A phenylalanine stands out from one helix of the target, a helix-turn-helix domain protein from Pseudodesulfovibrio, and offers its ring to an 88-residue minibinder.

Target sequence: MTEIKPLSIIGEENVSKLFGDYIRSKREALRENDPEYSIRKVAQRIGIHHSYLSKIERGEPASLSEKKMVALAEELGDNPELLMAMCGKVSESVRRAVFQDPEWVIEMLNQIKNGREVAED

Starting binder sequence: GPKKTKAELKKELMEKLMALFDKYLKDHIIELTKYMKKKTKAEAKGKSEEKLKKIKADYKRKAAKVLNKFLDKAIAEVDKYEEKVANL

Folding the sequences together gives this model.
């Protein structure tokens, strides 16, 4: 089973553009009232070069370690798990957890089906 | 052709459900990210509580649509599996 790779904004062009747009929007909103939220100062605080953060914000292919992603989330006042989910990392872990018990999955889907049939009456 | 066992049919079902779930997660993450961007922009512009509630309600509606599409397809695959098992 492949472990979740270090967090990166890769392979999913639509996802990396949406993620970058979100990061930029959040940082610029904070910057409106606090000059400490320039690209350079945020990048310095999370331990990456400011050109790399700029690259991420433009949606260009880039990778960011889980540690750096957590730091970025904390800088922006975001939940780190939410930010990592936007890069697809949590989806692999969630998939593994959900499908570890096939009998439970089948039972749950049947319960949902049965609930829908009763509601339609 | 040789008949499949119940275990083989279950394995095939899980593979199909995993693929459907992966697509669901991708589709939901796209809607979530769009929502978070709209929310952040609206908050920065000082939009009303009513506007923020509308943005969240729109996301909830779209997320529910994505979820229901997954559930429809997943339930159909379980139905097919159970029919196959009944014919073993």
């Amino acid at each position: 089973m492949t472990e979740i790779k270090p967090l990166s904004i890769i392979g999913e062009e639509n996802v990396s553009k949406l993620f970058g747009d979100y990061i930029r929007s959040k940082r610029e909103a904070l910057r409106e009232n606090d000059p400490e939220y320039s690209i350079r100062k945020v990048a310095q605080r999370i331990g990456i070069h400011h050109s790399y953060l700029s690259k991420i914000e433009r949606g260009e292919p880039a990778s960011l370690s889980e540690k750096k992603m957590v730091a970025l989330a904390e800088e922006l006042g975001d939940n780190p798990e939410l930010l990592m989910a936007m890069c697809g990392k949590v989806s692999e872990s969630v998939r593994r957890a959900v499908f570890q018990d096939p009998e439970w999955v089948i039972e749950m889907l049947n319960q949902i089906k049965n609930g829908r049939e009763v509601a339609e009456d | 052709g040789p008949k499949k066992t119940k275990a083989e049919l279950k394995k095939e079902l899980m593979e199909k459900l995993m693929a459907l779930f992966d697509k669901y997660l991708k589709d939901h993450i796209i809607e979530l990210t769009k929502y978070m961007k709209k929310k952040t922009k609206a908050e920065a512009k000082g939009k009303s509580e009513e506007k923020l509630k509308k943005i969240k309600a729109d996301y909830k509606r779209k997320a529910a649509k994505v979820l229901n599409k997954f559930l429809d397809k997943a339930i159909a695959e379980v139905d097919k599996y159970e029919e196959k098992v009944a014919n073993l």

That ring is target Phe99. The binder's first helix runs across it toward a hydrophobic patch around target Leu18, Tyr22 and Met86, while the second lies along target Ile106, Leu109 and Arg116. Every structure and change in binding described here is a computer prediction, with no measurement behind it. Each variant is made from the running best, initially the starting design, and compared with it. Replacements are carried forward only where stated.

Problem: What happens with leucine in place of Phe21 and phenylalanine in place of Leu71?

Solution: The variant is predicted to bind far worse. In the starting binder, Phe21 on the first helix rests against target Val98 and Phe99, and Leu71 on the second against target Ile112 and Arg116. The variant cannot be placed reliably, so whether the smaller or the larger side chain causes the trouble is unknown.

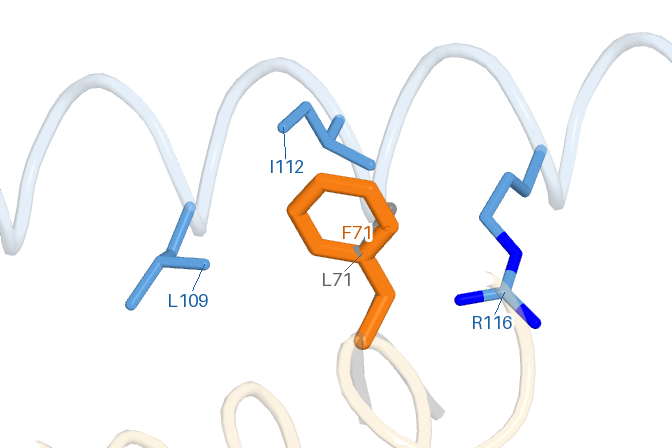
Phenylalanine in place of Leu71 near target Leu109, Ile112 and Arg116, with the old side chain gray, the new orange and target residues blue. Each close-up shows one of several predicted models, with close polar atoms joined by dashes; the text counts only contacts that most of the models share.

Problem: How does the binder fare with methionine in place of Leu17 and leucine in place of Glu82?

Solution: It is predicted to bind worse. Binder Leu17 touches target Phe99 and Leu109, and binder Glu82 hydrogen-bonds to target Asn110. A leucine side chain cannot make that bond, but the new arrangement is too uncertain to assign blame.

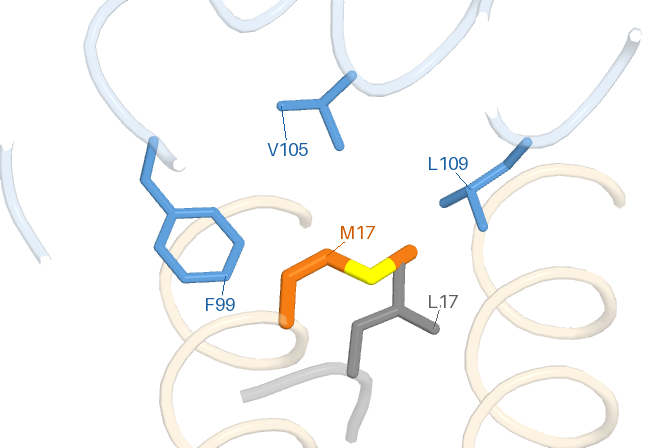
Methionine in place of Leu17, beside target Phe99, Val105 and Leu109.

Problem: What follows from tyrosine in place of Met18 and isoleucine in place of Lys37, both on the first helix?

Solution: This design is predicted to bind far better and becomes the running best. Tyrosine keeps methionine's contact with target Phe99 and also lies against target Arg95. Isoleucine gives up a salt bridge to target Asp21 but still touches it, and adds target Leu18 and Tyr22. Broader packing probably helps, though the credit cannot be divided.

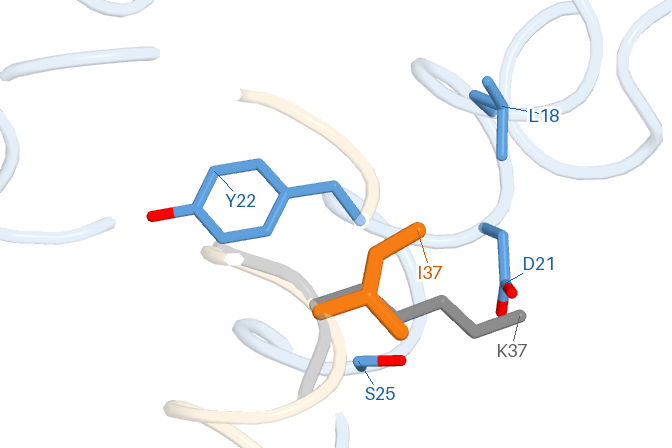
Isoleucine in place of Lys37, with target Leu18, Asp21 and Tyr22.

Problem: What about serine in place of Tyr18 and lysine in place of Ile37?

Solution: Predicted binding is far worse. The small serine only grazes target Arg95 and Phe99, while lysine regains the salt bridge to target Asp21 and loses target Leu18 and Tyr22. The charge pair apparently cannot repay the packing lost at both sites.

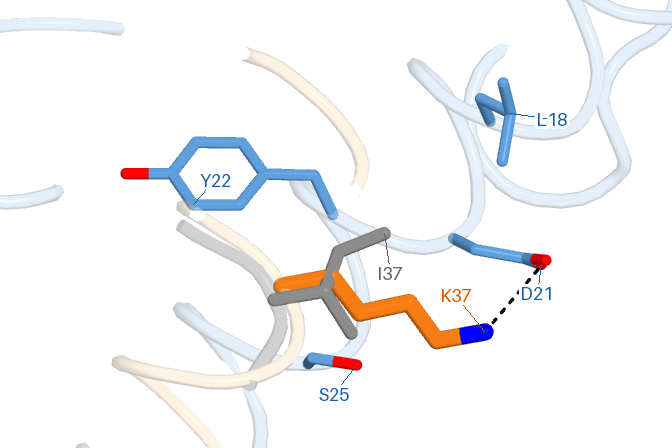
Lysine in place of Ile37, with target Leu18, Asp21 and Tyr22.

Problem: What is the effect of leucine in place of Lys10 and asparagine in place of Thr33?

Solution: The binder is predicted to bind better, and both replacements are kept. Leucine stays against target Pro102 without lysine's salt bridge to target Glu103. Asparagine retains contact with target Leu18 and hydrogen-bonds to the backbone of target Phe19 and Met86. Its amide may satisfy polar backbone groups within this greasy patch, although neither replacement is tested alone.

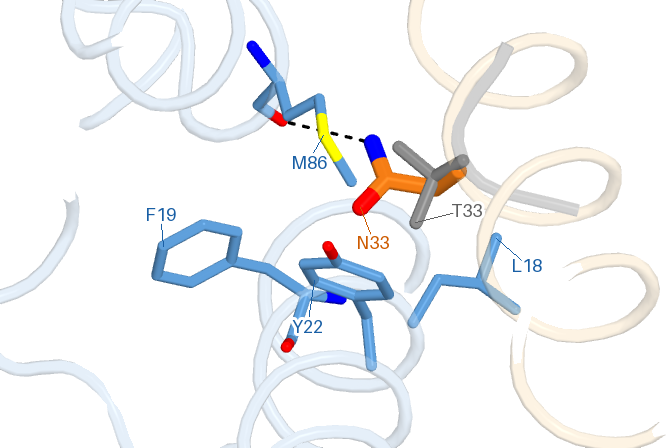
Asparagine in place of Thr33, among target Leu18, Phe19 and Met86.

Problem: How do arginine in place of Tyr18 and leucine in place of Ile29 perform?

Solution: The resulting variant is predicted to bind far worse. Arginine reaches target Phe99 but no longer target Arg95, whose like charge may repel it. Leucine meets target Val15 and Met86 as isoleucine does, yet nearby binder Asn33 loses its bond to target Phe19. Either replacement could contribute.

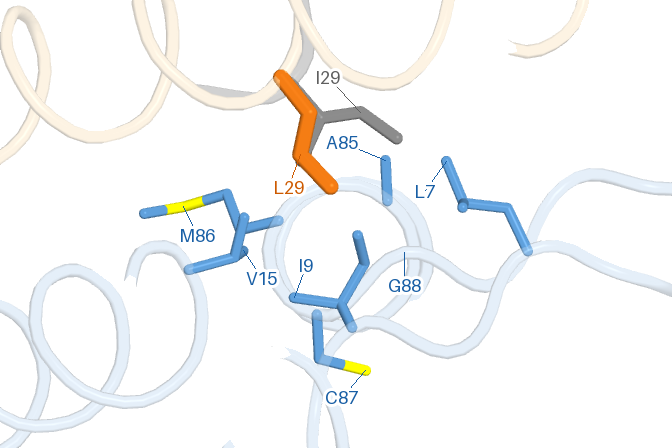
Leucine in place of Ile29, near target Val15 and Met86.

Problem: What comes of proline in place of Ala19 and glutamine in place of Ile29?

Solution: Binding is predicted to be much worse. Glutamine adds a hydrogen bond to the backbone of target Met86, but binder Leu17 loses target Leu109 and binder Asn33 its bond to target Phe19. Binder position 19 has no lasting contact with the target before or after. Proline lacks the backbone hydrogen that a helix uses, so it may distort the first helix.

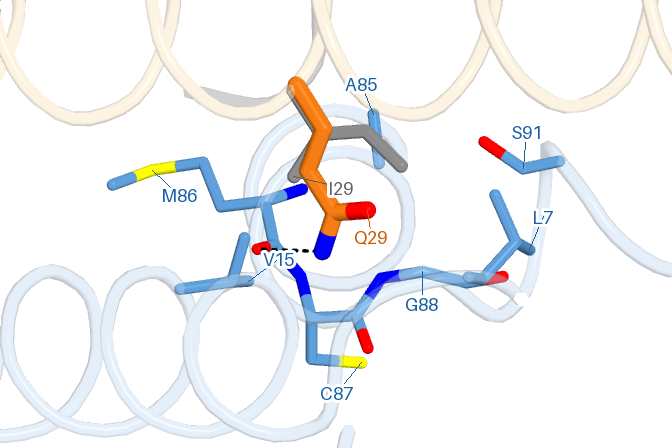
Glutamine in place of Ile29, near target Val15 and Met86.

Problem: How does a variant with methionine in place of Ile29 and isoleucine in place of Asn33 compare?

Solution: It is predicted to bind worse. Methionine shifts from target Val15 to Ala85 while keeping target Met86. Isoleucine still touches target Leu18 and Met86 but cannot make asparagine's hydrogen bonds, and binder Leu32 comes away from target Leu82 and Met86. Extra hydrophobicity alone seems insufficient here.

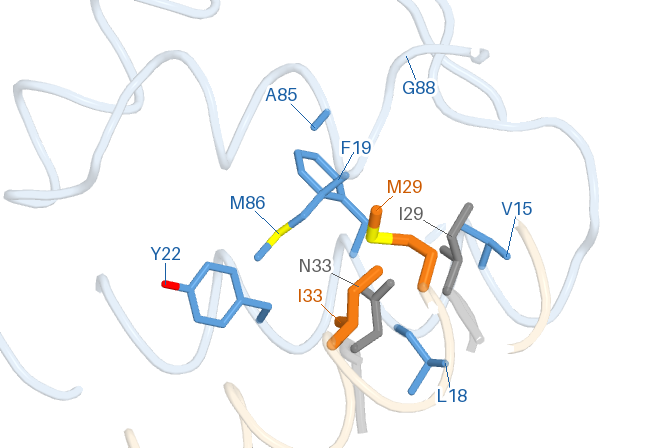
Isoleucine in place of Asn33 and methionine in place of Ile29, with target Val15, Leu18, Ala85 and Met86.

Problem: What does leucine in place of Tyr18 do by itself?

Solution: The design is predicted to bind far worse. Leucine keeps target Phe99 and picks up target Ile4, but loses target Arg95. This single replacement shows that the tyrosine matters, plausibly because its flat, polar-tipped ring suits both an aromatic neighbour and an arginine.

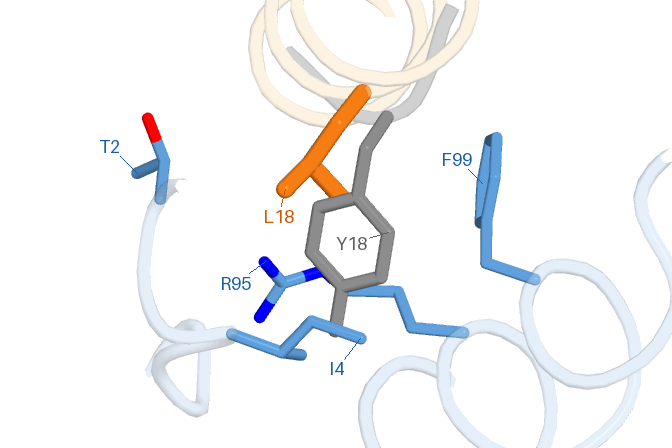
Leucine in place of Tyr18, beside target Ile4, Arg95 and Phe99.

Problem: What results from asparagine in place of Leu25 and glutamine in place of Glu82?

Solution: Worse binding is predicted. Asparagine sits against target Ser91 as leucine does, gaining no hydrogen bond. On the second helix, glutamine only brushes target Ile106 and Asn110, and the bond to the latter disappears. That loss, or an amide left unpaired, could explain the decline.

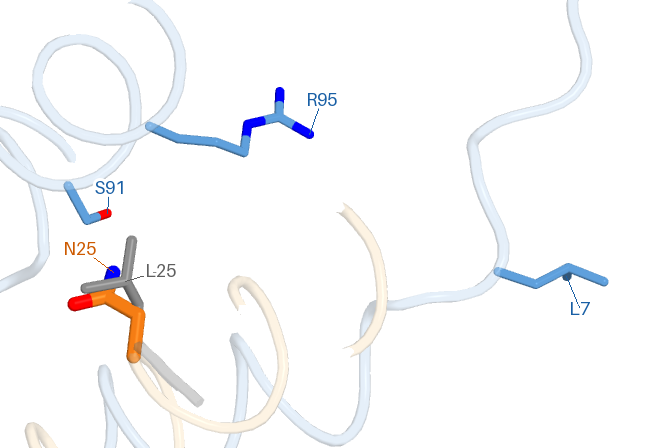
Asparagine in place of Leu25, near target Leu7, Ser91 and Arg95.

Problem: And what of glutamine in place of Leu25, alone?

Solution: This variant is predicted to bind better and takes over as the running best. Glutamine keeps the contact with target Ser91 and hydrogen-bonds to its backbone and to target Arg95. Being one carbon longer than asparagine probably gives it the reach. Elsewhere, binder Lys34 gains a salt bridge to target Glu13, while binder Asn33 gives up its bond to target Phe19, which therefore seems dispensable.

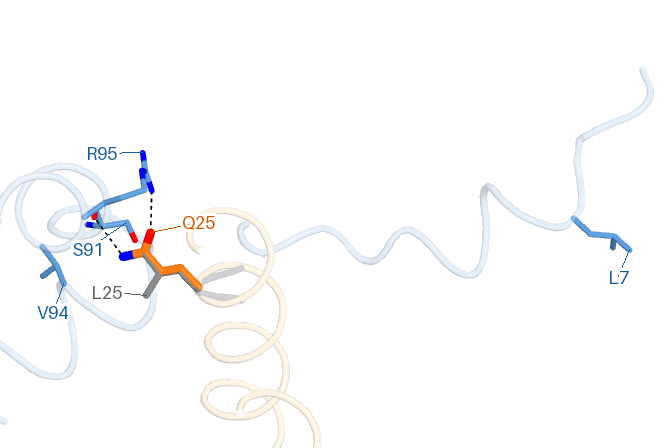
Glutamine in place of Leu25, near target Ser91, Val94 and Arg95.

Problem: What happens with leucine in place of Gln25 and glutamine in place of Glu82?

Solution: The binder is predicted to bind far worse. Its hydrogen bonds from these positions to target Ser91, Arg95 and Asn110 all vanish, with leucine merely leaning on the arginine. Undoing the previous gain probably explains part of the drop, and its size suggests that binder Glu82 contributes too.

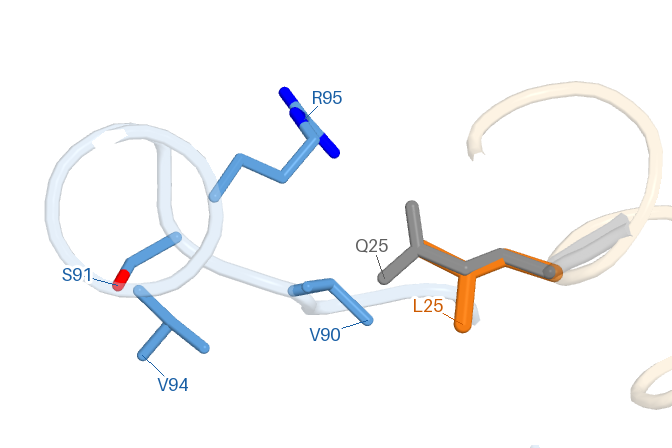
Leucine in place of Gln25, near target Ser91, Val94 and Arg95.

Problem: How do glutamate in place of Tyr18 and isoleucine in place of Asn33 fare?

Solution: Predicted binding is about the same, and the running best stands. Glutamate touches target Arg95 and Phe99 and forms a salt bridge with the arginine, though binder Gln25 loses its bond there. Isoleucine trades a hydrogen bond to target Met86 for contact with target Phe19. Each replacement may be neutral, or their effects may cancel.

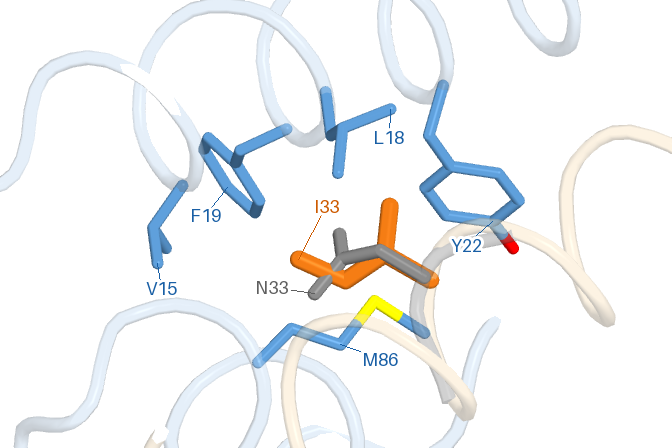
Isoleucine in place of Asn33, among target Leu18, Phe19 and Met86.

Problem: What is the effect of tryptophan in place of Ala74, on the second helix?

Solution: The variant is predicted to bind far worse. Tryptophan adds target Val105 to alanine's contact with target Leu109, but binder Leu17 loses that leucine and binder Asn68 loses its hydrogen bond to target Arg116. The bulky ring probably wedges apart surfaces that alanine lets close.

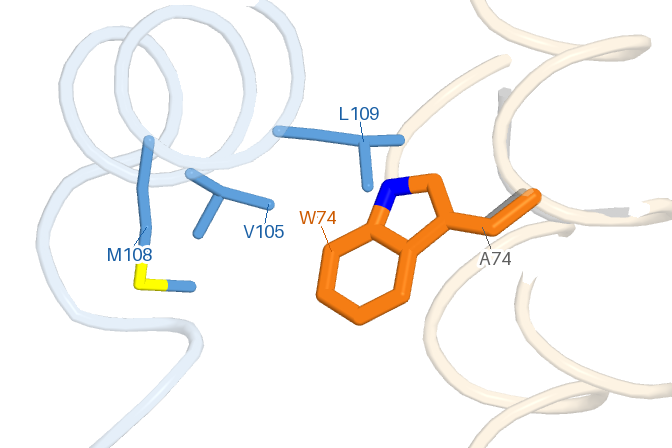
Tryptophan in place of Ala74, beside target Val105, Met108 and Leu109.

Problem: What about leucine in place of Tyr18 together with lysine in place of Glu82?

Solution: Far worse binding is predicted. Leucine here touches target Arg95 and Phe99, and lysine keeps the bond to target Asn110, so their own contacts explain little. Binder Gln25 and Lys34 do lose their links to target Arg95 and Glu13, respectively. Since this leucine is costly alone, the lysine need not be at fault.

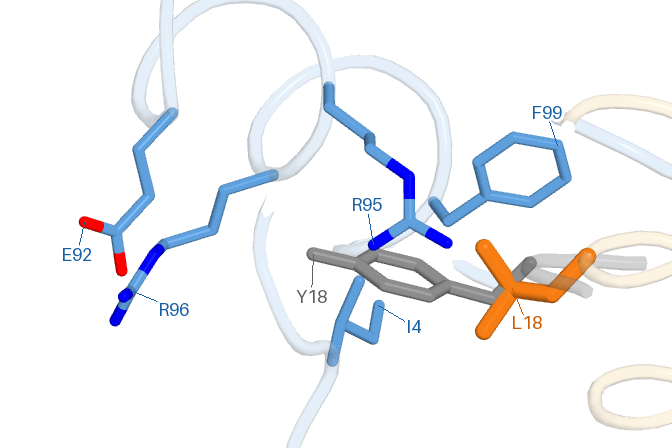
Leucine in place of Tyr18, with target Arg95 and Phe99.

Problem: What follows from glutamine in place of Tyr18 and leucine in place of Asn33?

Solution: This design is predicted to bind worse. The new glutamine touches target Phe99 and hydrogen-bonds to target Arg95, but binder Gln25 loses its own bond to that arginine. Leucine gains target Phe19 while forfeiting the bond to the backbone of target Met86. It may also crowd its neighbours, since binder Ile29 loses target Val15 and binder Leu32 loses target Leu82.

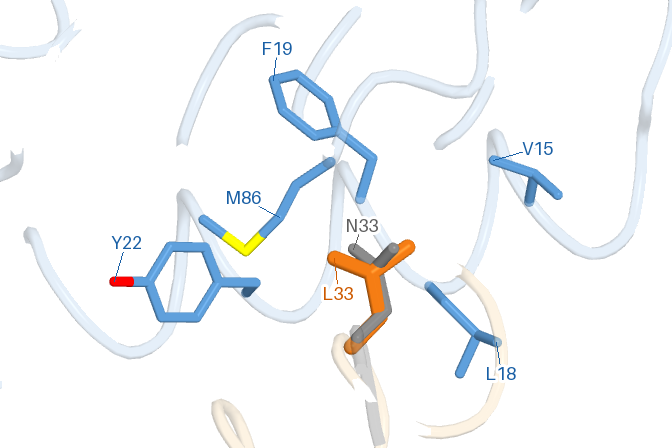
Leucine in place of Asn33, among target Leu18, Phe19 and Met86.

Problem: How does the binder respond to lysine in place of Ile30 and lysine in place of Ile37?

Solution: It is predicted to bind much worse. Both isoleucines cover target Leu18, and binder Ile37 also meets target Asp21 and Tyr22. Charged side chains probably suit this largely nonpolar surface poorly, but no dependable model of the complex emerges to show their contacts.

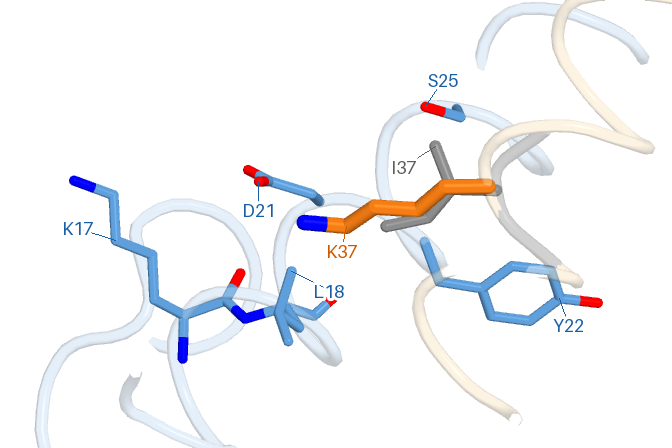
Lysine in place of Ile37, with the variant laid onto the earlier design's pose, near target Leu18, Asp21 and Tyr22.

Problem: What comes of isoleucine in place of Leu17 and leucine in place of Ile30?

Solution: The variant is predicted to bind far worse. Binder Leu17 normally meets target Phe99 and Leu109, and binder Ile30 meets target Leu18. Both replacements preserve size and move only a branch, hinting that shape matters, though the variant's position on the target is too doubtful to show how.

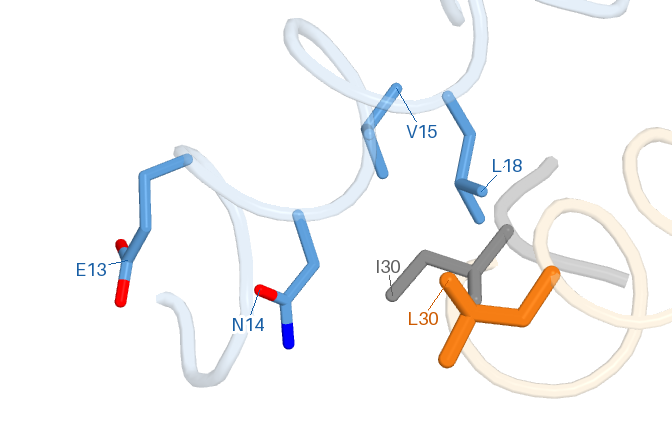
Leucine in place of Ile30, near target Val15 and Leu18.

Problem: What results from valine in place of Gln25 and lysine in place of Ile37?

Solution: Predicted binding is far worse. Valine cannot reproduce glutamine's hydrogen bonds to target Ser91 and Arg95, and in earlier designs this lysine misses target Leu18 and Tyr22. Both losses are plausible causes, but the way this variant docks remains unresolved.

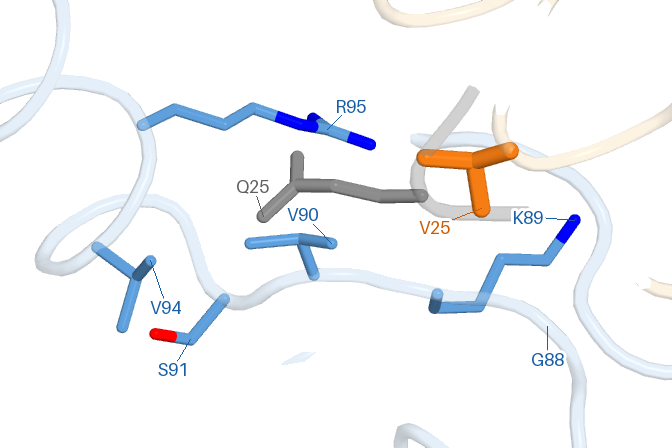
Valine in place of Gln25, near target Ser91, Val94 and Arg95.

The overall best design carries leucine in place of Lys10, tyrosine in place of Met18, glutamine in place of Leu25, asparagine in place of Thr33 and isoleucine in place of Lys37. It is predicted to bind far better than the start, with a confidently modelled interface.

Final binder sequence: GPKKTKAELLKELMEKLYALFDKYQKDHIIELNKYMIKKTKAEAKGKSEEKLKKIKADYKRKAAKVLNKFLDKAIAEVDKYEEKVANL

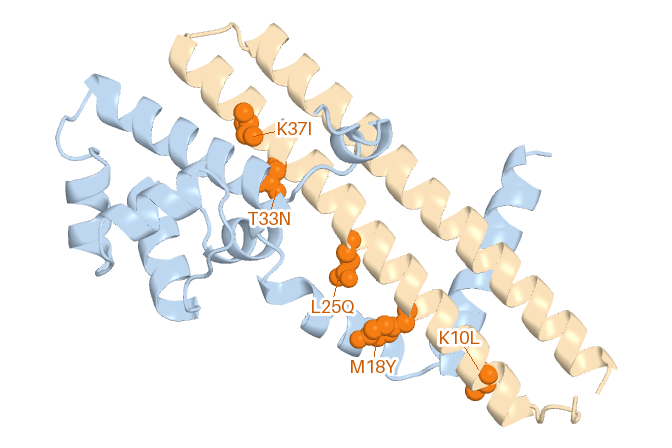
The whole final complex, with the target pale blue, the binder pale orange and side chains that differ from the start as orange spheres.

Against this target, the predictions favor close hydrophobic packing with a few well-placed polar groups. The clearest preferences lie around target Arg95. At binder position 18, tyrosine spans that arginine and target Phe99, with glutamate a possible alternative seen only in a paired replacement. At binder position 25, glutamine reaches both the arginine and the backbone of target Ser91. Opposite target Leu109, binder position 74 does far better with small alanine than with tryptophan.

Paired replacements give less certain support for the rest. They favor binder Ile29, Ile30 and Ile37 over the patch of target Val15, Leu18, Tyr22 and Met86, with binder Asn33 bonding to its backbone. They also favor binder Leu17 and Phe21 around target Phe99, binder Leu10 on target Pro102, and binder Glu82 beside target Asn110. The predictions argue against leucine, and probably serine or arginine, at binder position 18, and suggest avoiding proline within the first helix and lysine over the hydrophobic patch, even where it offers a salt bridge.